Minibinder variants against a Streptomycetaceae resolvase-like protein

Target, a resolvase-like protein from Streptomycetaceae: MEYTLNHSSADRTAMYLRCYPYDTSQMATHQKKLLRQARRLGLAEPVLYLDNGVRSFGPRPALEQFLQRSADGVYKVLLVTGLFVFSIHDNEARALAEGIRSFGCEIVELPSPTRFPATGVNGADLH

Starting minibinder: GVIKFYLGNEPSPSDPAAIALLAAPGFTYDPRREKYYARDGRLVEVTIIRYAAPPGRFRSSLERALVRLEELKRRRRHRQ

The predicted pose of the binder on its target:
Amino acid sequence: MEYTLNHSSADRTAMYLRCYPYDTSQMATHQKKLLRQARRLGLAEPVLYLDNGVRSFGPRPALEQFLQRSADGVYKVLLVTGLFVFSIHDNEARALAEGIRSFGCEIVELPSPTRFPATGVNGADLH
Amino acid sequence: GVIKFYLGNEPSPSDPAAIALLAAPGFTYDPRREKYYARDGRLVEVTIIRYAAPPGRFRSSLERALVRLEELKRRRRHRQ
């Protein structure tokens, strides 16, 4: 009720990208894909958080800044290419994702590449 | 309004890598003003986040993130 009046235009969106080794071309390509996905879903223009050339077990300054702002309720949605940006180990990536969701921030991943016809497949669920 | 980018591992906002990255959404660097602009003229504010963990105290990035997450959760509960 109060939030609706104070935050009617405050539905903010973020995107987080990480790769190792350092690769600006890959990050630019992924950024474009996430921006396109945000537009397709009618989401607000995402704020970029980028840790280029950063290992999943090293310091991640941009992720840390995002976590701080997300805990303060700034973001409703985080776009990522996939949960692997958080860790190459699935259980670790899921643990961090659940932590982010506990702040009320939904995580949206890019759909899997569609290399096969969608006939008999809902989206790109098959390899 | 102002568009914001947060870069965690770049030497400066004017580095060629940053310029190439911000070119992807159509943002251009004006070297005279030392600022980025969107196609519609909005200012793009690029913040370099510098993080220096002490050597020998470094935990895994996951452990650090989870510890930070728990600290942030605790602070939210105490803000009432």

All structures and binding outcomes here are computed predictions, with no experimental measurements behind them.

The first candidate carried binder mutations A20->V and L66->E and was predicted to bind far more weakly than the start. The original residues had grazed target T24 and L96, respectively, and the variant could not be placed reliably. A charge near hydrophobic target L96 may have been unfavorable.

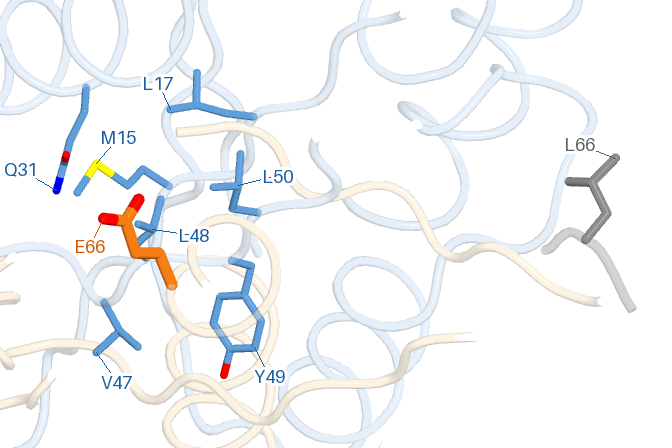
Binder L66->E overlaid on the earlier pose with target V47, L48, Y49 and L50, showing the old side chain gray, the new orange and target residues blue. The close-ups each come from a single predicted structure, whose polar contacts are dashed; the text goes by what most predictions agree on, which may be fewer bonds.

With L7->M and R76->W, predicted affinity decreased, leaving the start as the current lead. Binder strand residue L7 had rested on target L50, while binder R76 had no consistent partner. Without a dependable pose, the cause remained unclear.

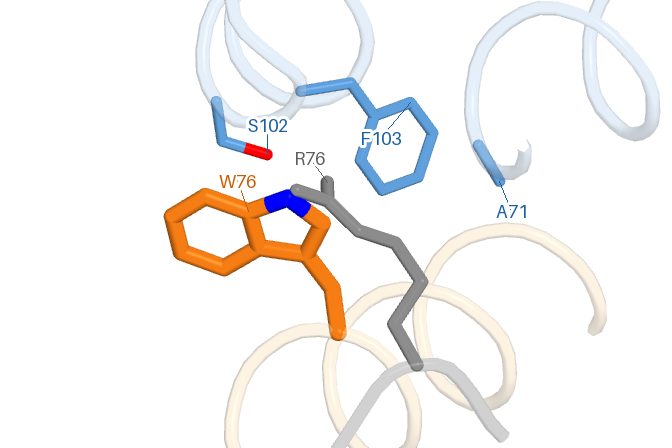
Binder R76->W with target A71, S102 and F103.

Combining P25->L and L62->A greatly increased predicted affinity, and both were carried forward. In the binder's first helix, L25 added target A28 to the contact with Q31. In the second, A62 packed against target E92, where leucine had only brushed R60 and L96. The pose shifted, perhaps reflecting a more regular helix without proline or reduced bulk at position 62.

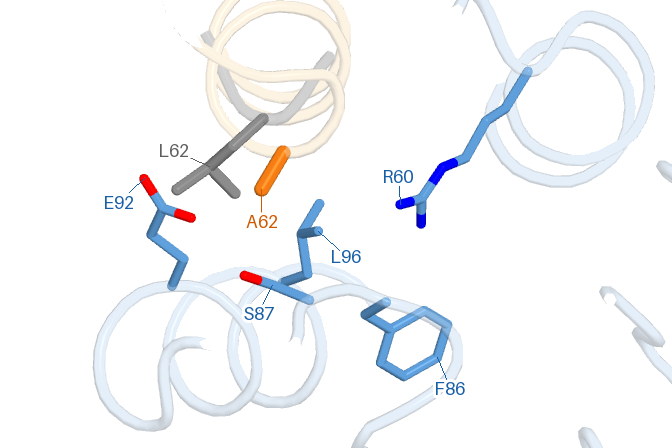
Binder L62->A with target R60, E92 and L96.

A20->L with R42->K left predicted affinity essentially unchanged, and neither was kept. Binder L20 found no lasting partner, and K42 lost arginine's salt bridge to target E45, suggesting that this bridge contributed little.

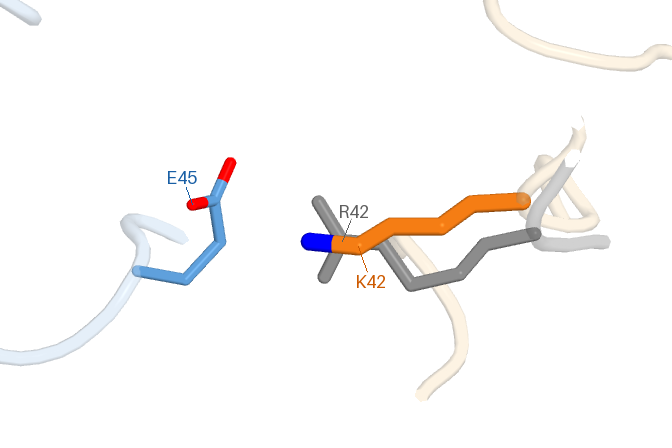
Binder R42->K with target E45.

The candidate bearing N9->M and S61->T was predicted to bind more weakly and was dropped. Binder M9 lost asparagine's hydrogen bond to the target P59 backbone and its packing on P61. Binder T61 still bonded to target R60 and also contacted F57 and G58. Either the lost polar group or branching beside this target loop could have been responsible.

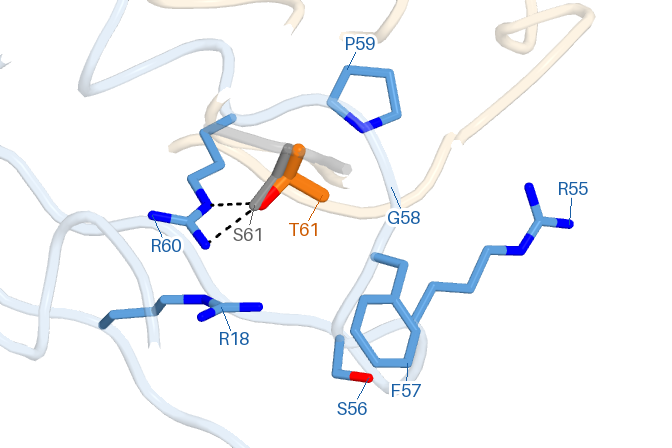
Binder S61->T with target F57, G58 and R60.

After L25->F and R64->M, predicted affinity was similar, so the current lead stood. Binder F25 reached further, to target L17, M27 and L48, while binder M64 gave up a salt bridge with target E64. The effects may have been small or offsetting.

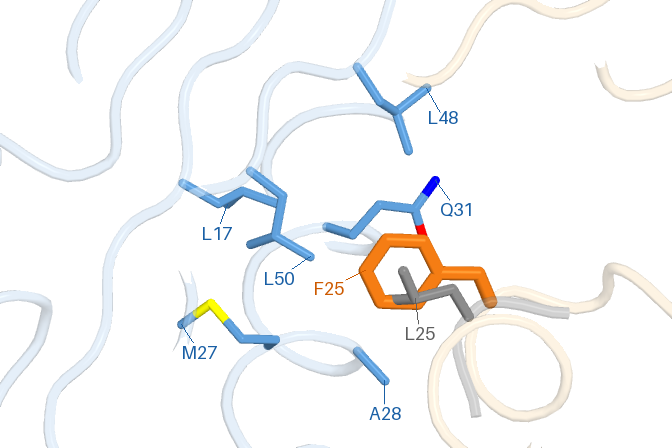
Binder L25->F with target L17, M27, Q31 and L48.

Pairing L25->V with R79->A made little difference to predicted affinity, and neither was retained. Binder V25 contacted target M27 in place of A28 and kept Q31. The lost salt bridge between binder R79 and target D72 appeared dispensable.

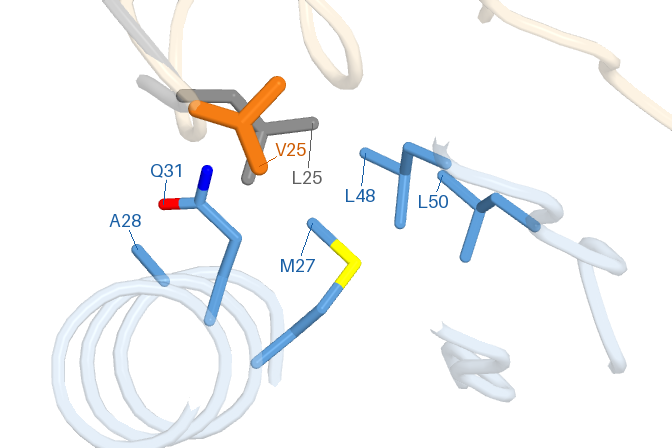
Binder L25->V with target M27, A28 and Q31.

The F5->V and L69->I candidate was predicted to bind more tightly and became the current lead. Binder V5 kept target L48 but lost L50. Binder I69 added target L67 to L96, G99 and F103, and binder L72 gained target F103. A closer fit to this hydrophobic patch was plausible, although neither mutation was tested alone.

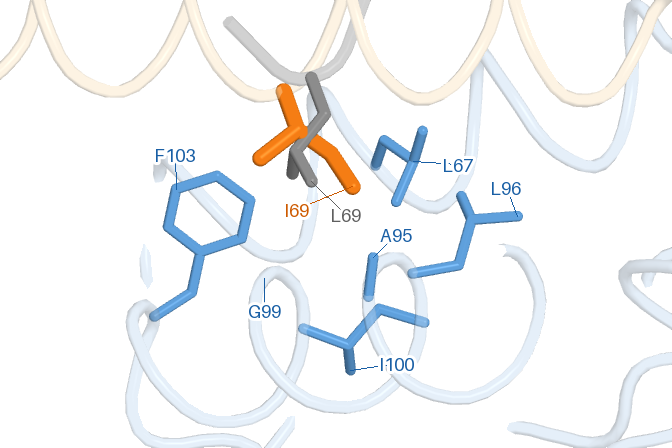
Binder L69->I with target L67, L96, G99 and F103.

With A62->S and L66->Y, predicted affinity held steady, and the pair was set aside. Binder S62 lay against target E92 as alanine had. Binder Y66 lost leucine's contacts with target A95 and L96, which therefore seemed nonessential.

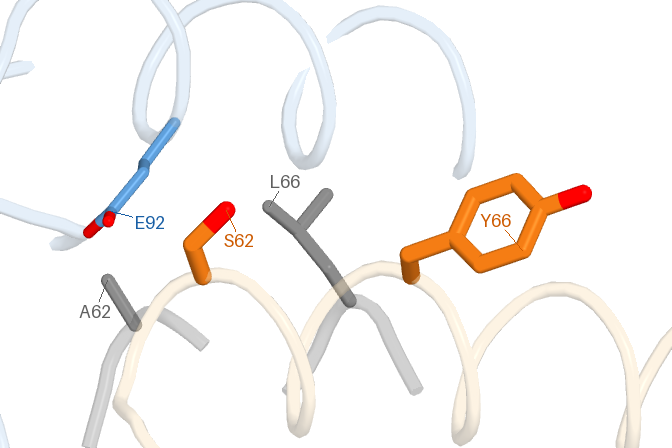
Binder A62->S and L66->Y with target E92, the old binder overlaid on the new pose.

R39->Y and I69->V together matched the current lead in predicted affinity and were not adopted. Binder Y39 removed a positive charge near target K32, while the shorter binder V69 kept target L67 and G99 but lost L96 and F103. Reduced repulsion may have balanced reduced packing.

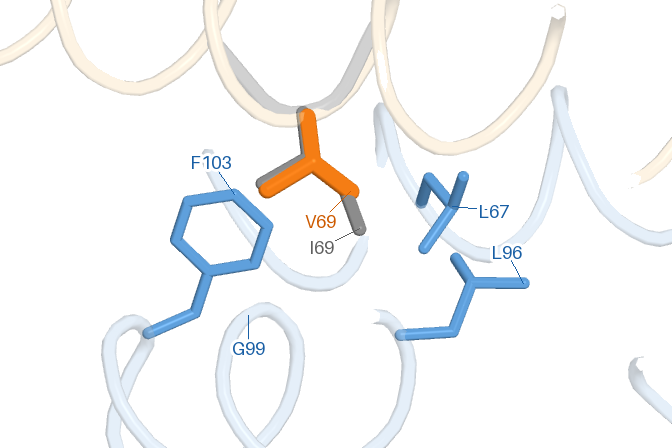
Binder I69->V with target L67, L96, G99 and F103.

Introducing Y51->P and R68->L increased predicted affinity, and both were kept. Binder loop residue P51 stayed against target P59 and P61, losing tyrosine's contact with E64 and hydrogen bond to the R60 backbone. Binder L68 exchanged a hydrogen bond to target Q68 for packing on E64 and L67. A stiffer loop or added nonpolar contact could have explained the gain.

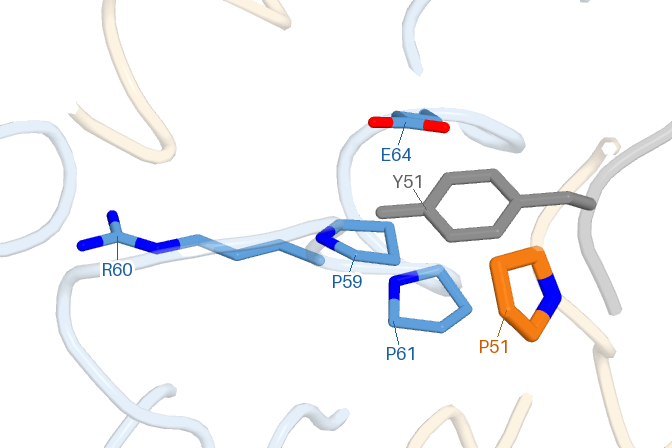
Binder Y51->P with target P59, R60, P61 and E64.

A candidate with A20->L and F27->V was predicted to bind more weakly and was discarded. Binder position 20 still only skimmed target T24, whereas binder V27 no longer reached target L48. Since A20->L had been tolerated earlier, loss of the aromatic ring was the likelier cause.

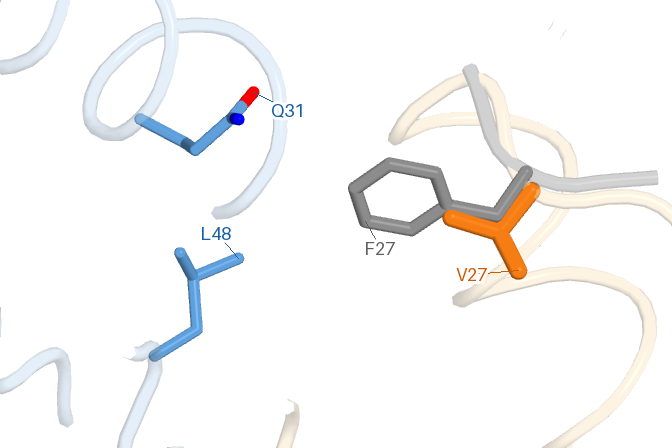
Binder F27->V with target Q31 and L48.

For I3->R with L72->M, predicted affinity decreased, and the current lead remained. Binder R3 gained a salt bridge to target E45 and a hydrogen bond to the P46 backbone, and binder M72 kept leucine's partners. These local contacts did not explain the decrease, although binder S60 and S61 lost hydrogen bonds to target E92, R55 and F57.

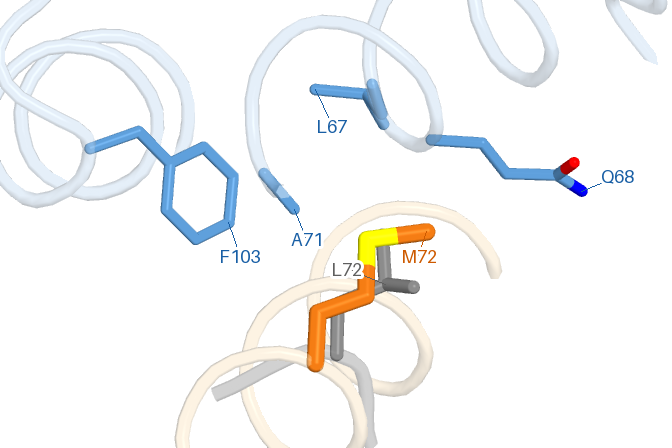
Binder L72->M with target L67, Q68, A71 and F103.

I49->A and A65->E yielded a candidate predicted to bind more tightly, which became the current lead. Binder A49 kept target P61 and traded Q65 for A62, while nearby binder A52 gained contacts with target E64 and Q68. Binder E65 left target L96, formed a salt bridge with R60 and packed on L63 and L67, but sat near the like-charged E64. Either the loop's new fit or the glutamate might have helped.

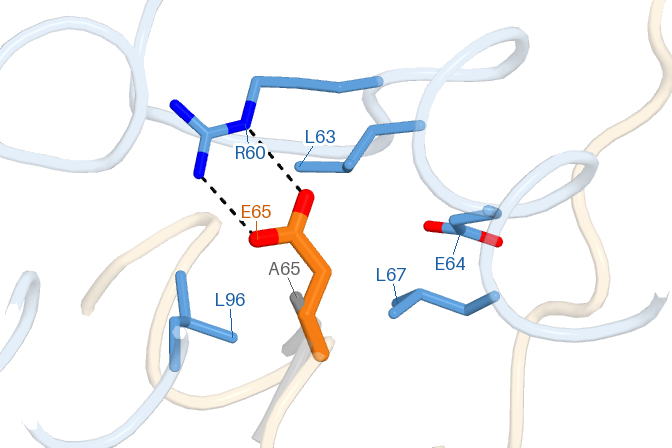
Binder A65->E with target R60, L63, E64 and L67.

K4->I with A62->V produced no appreciable change in predicted affinity and was not carried forward. Binder I4 removed a positive charge near target R12 and R69 while preserving the backbone hydrogen bond to L48, which may have mattered more. Binder V62 retained target E92 and L96.

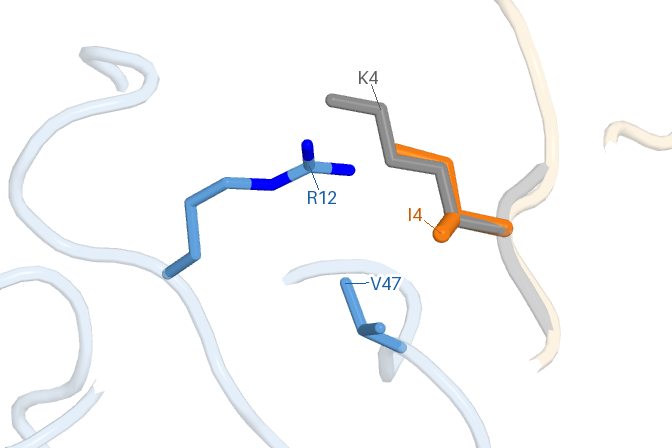
Binder K4->I with target R12 and V47.

When A53->Y and S61->N were combined, predicted affinity decreased, and both were dropped. Binder position 53 remained at the fringe of target E64. Binder N61 kept a hydrogen bond to the target S56 backbone but lost those to F57 and G58, suggesting that the smaller serine suited this loop better.

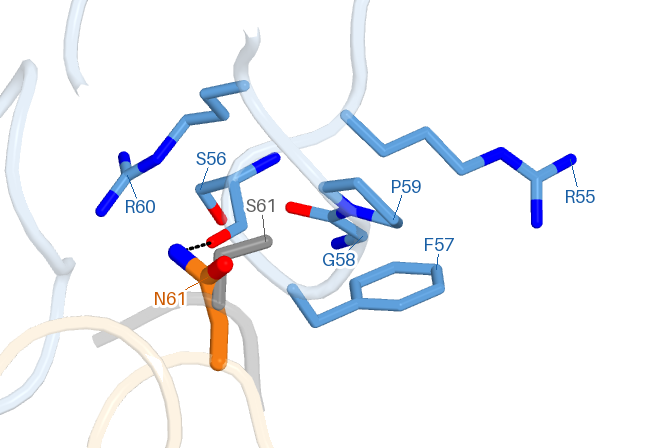
Binder S61->N with target S56, F57, G58 and R60.

E34->R with the reversion E65->A left predicted affinity about level, so the current lead was retained. Binder position 34 had no stable target contact in either form. Binder A65 lost the salt bridge to target R60 and returned to L96, suggesting that the earlier gain owed more to I49->A.

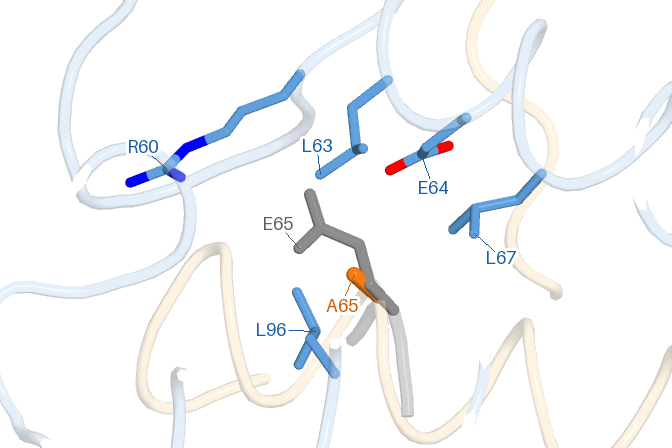
Binder E65->A with target R60, E64 and L96.

The F27->Y and A53->L candidate was predicted to bind about as tightly as the current lead and did not replace it. Binder Y27 swapped packing on target L48 for a hydrogen bond to Q31, possibly an even trade. Binder L53 made only glancing contact with target E64.

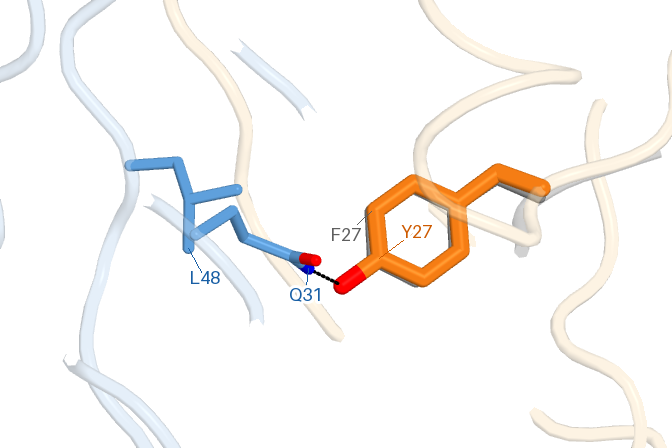
Binder F27->Y with target Q31 and L48.

The best design overall carried F5->V, P25->L, I49->A, Y51->P, L62->A, A65->E, R68->L and L69->I, and was predicted to bind far more tightly than the start.

Its sequence was: GVIKVYLGNEPSPSDPAAIALLAALGFTYDPRREKYYARDGRLVEVTIARPAAPPGRFRSSAERELVLIEELKRRRRHRQ

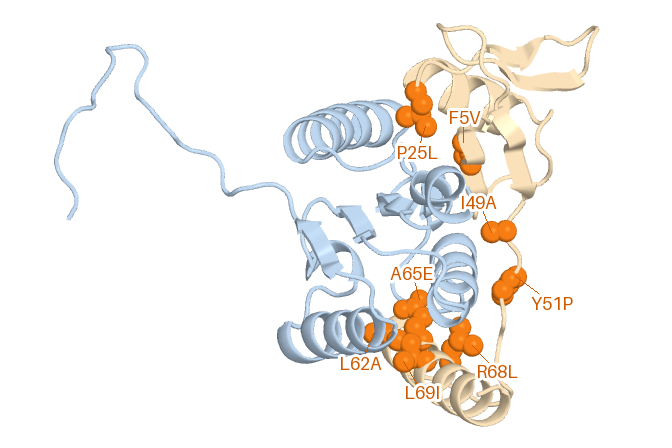
The final complex, with the target pale blue, the binder pale orange and side chains differing from the start as orange spheres.

The predictions favored a binder whose residues 4 to 8 paired through their backbone with target L48 and L50, supported by a nonpolar residue such as leucine at binder position 25 and an aromatic ring at 27. Along the binder's second helix, they favored aliphatic side chains at 68, 69 and 72 against the target patch around L67, G99 and F103, and a small residue at binder position 62. Against the target segment from S56 to A62, they favored compact binder residues: alanine at 49, proline at 51 and a hydrogen-bonding serine at 61. Salt bridges from binder positions 42, 64, 65 and 79 each appeared dispensable.

Because mutations came in pairs, these preferences were inferences. With that limit, the predictions argued against binder glutamate at 66, valine at 27 and larger replacements for serine at 61, and against the pairs L7->M with R76->W and I3->R with L72->M.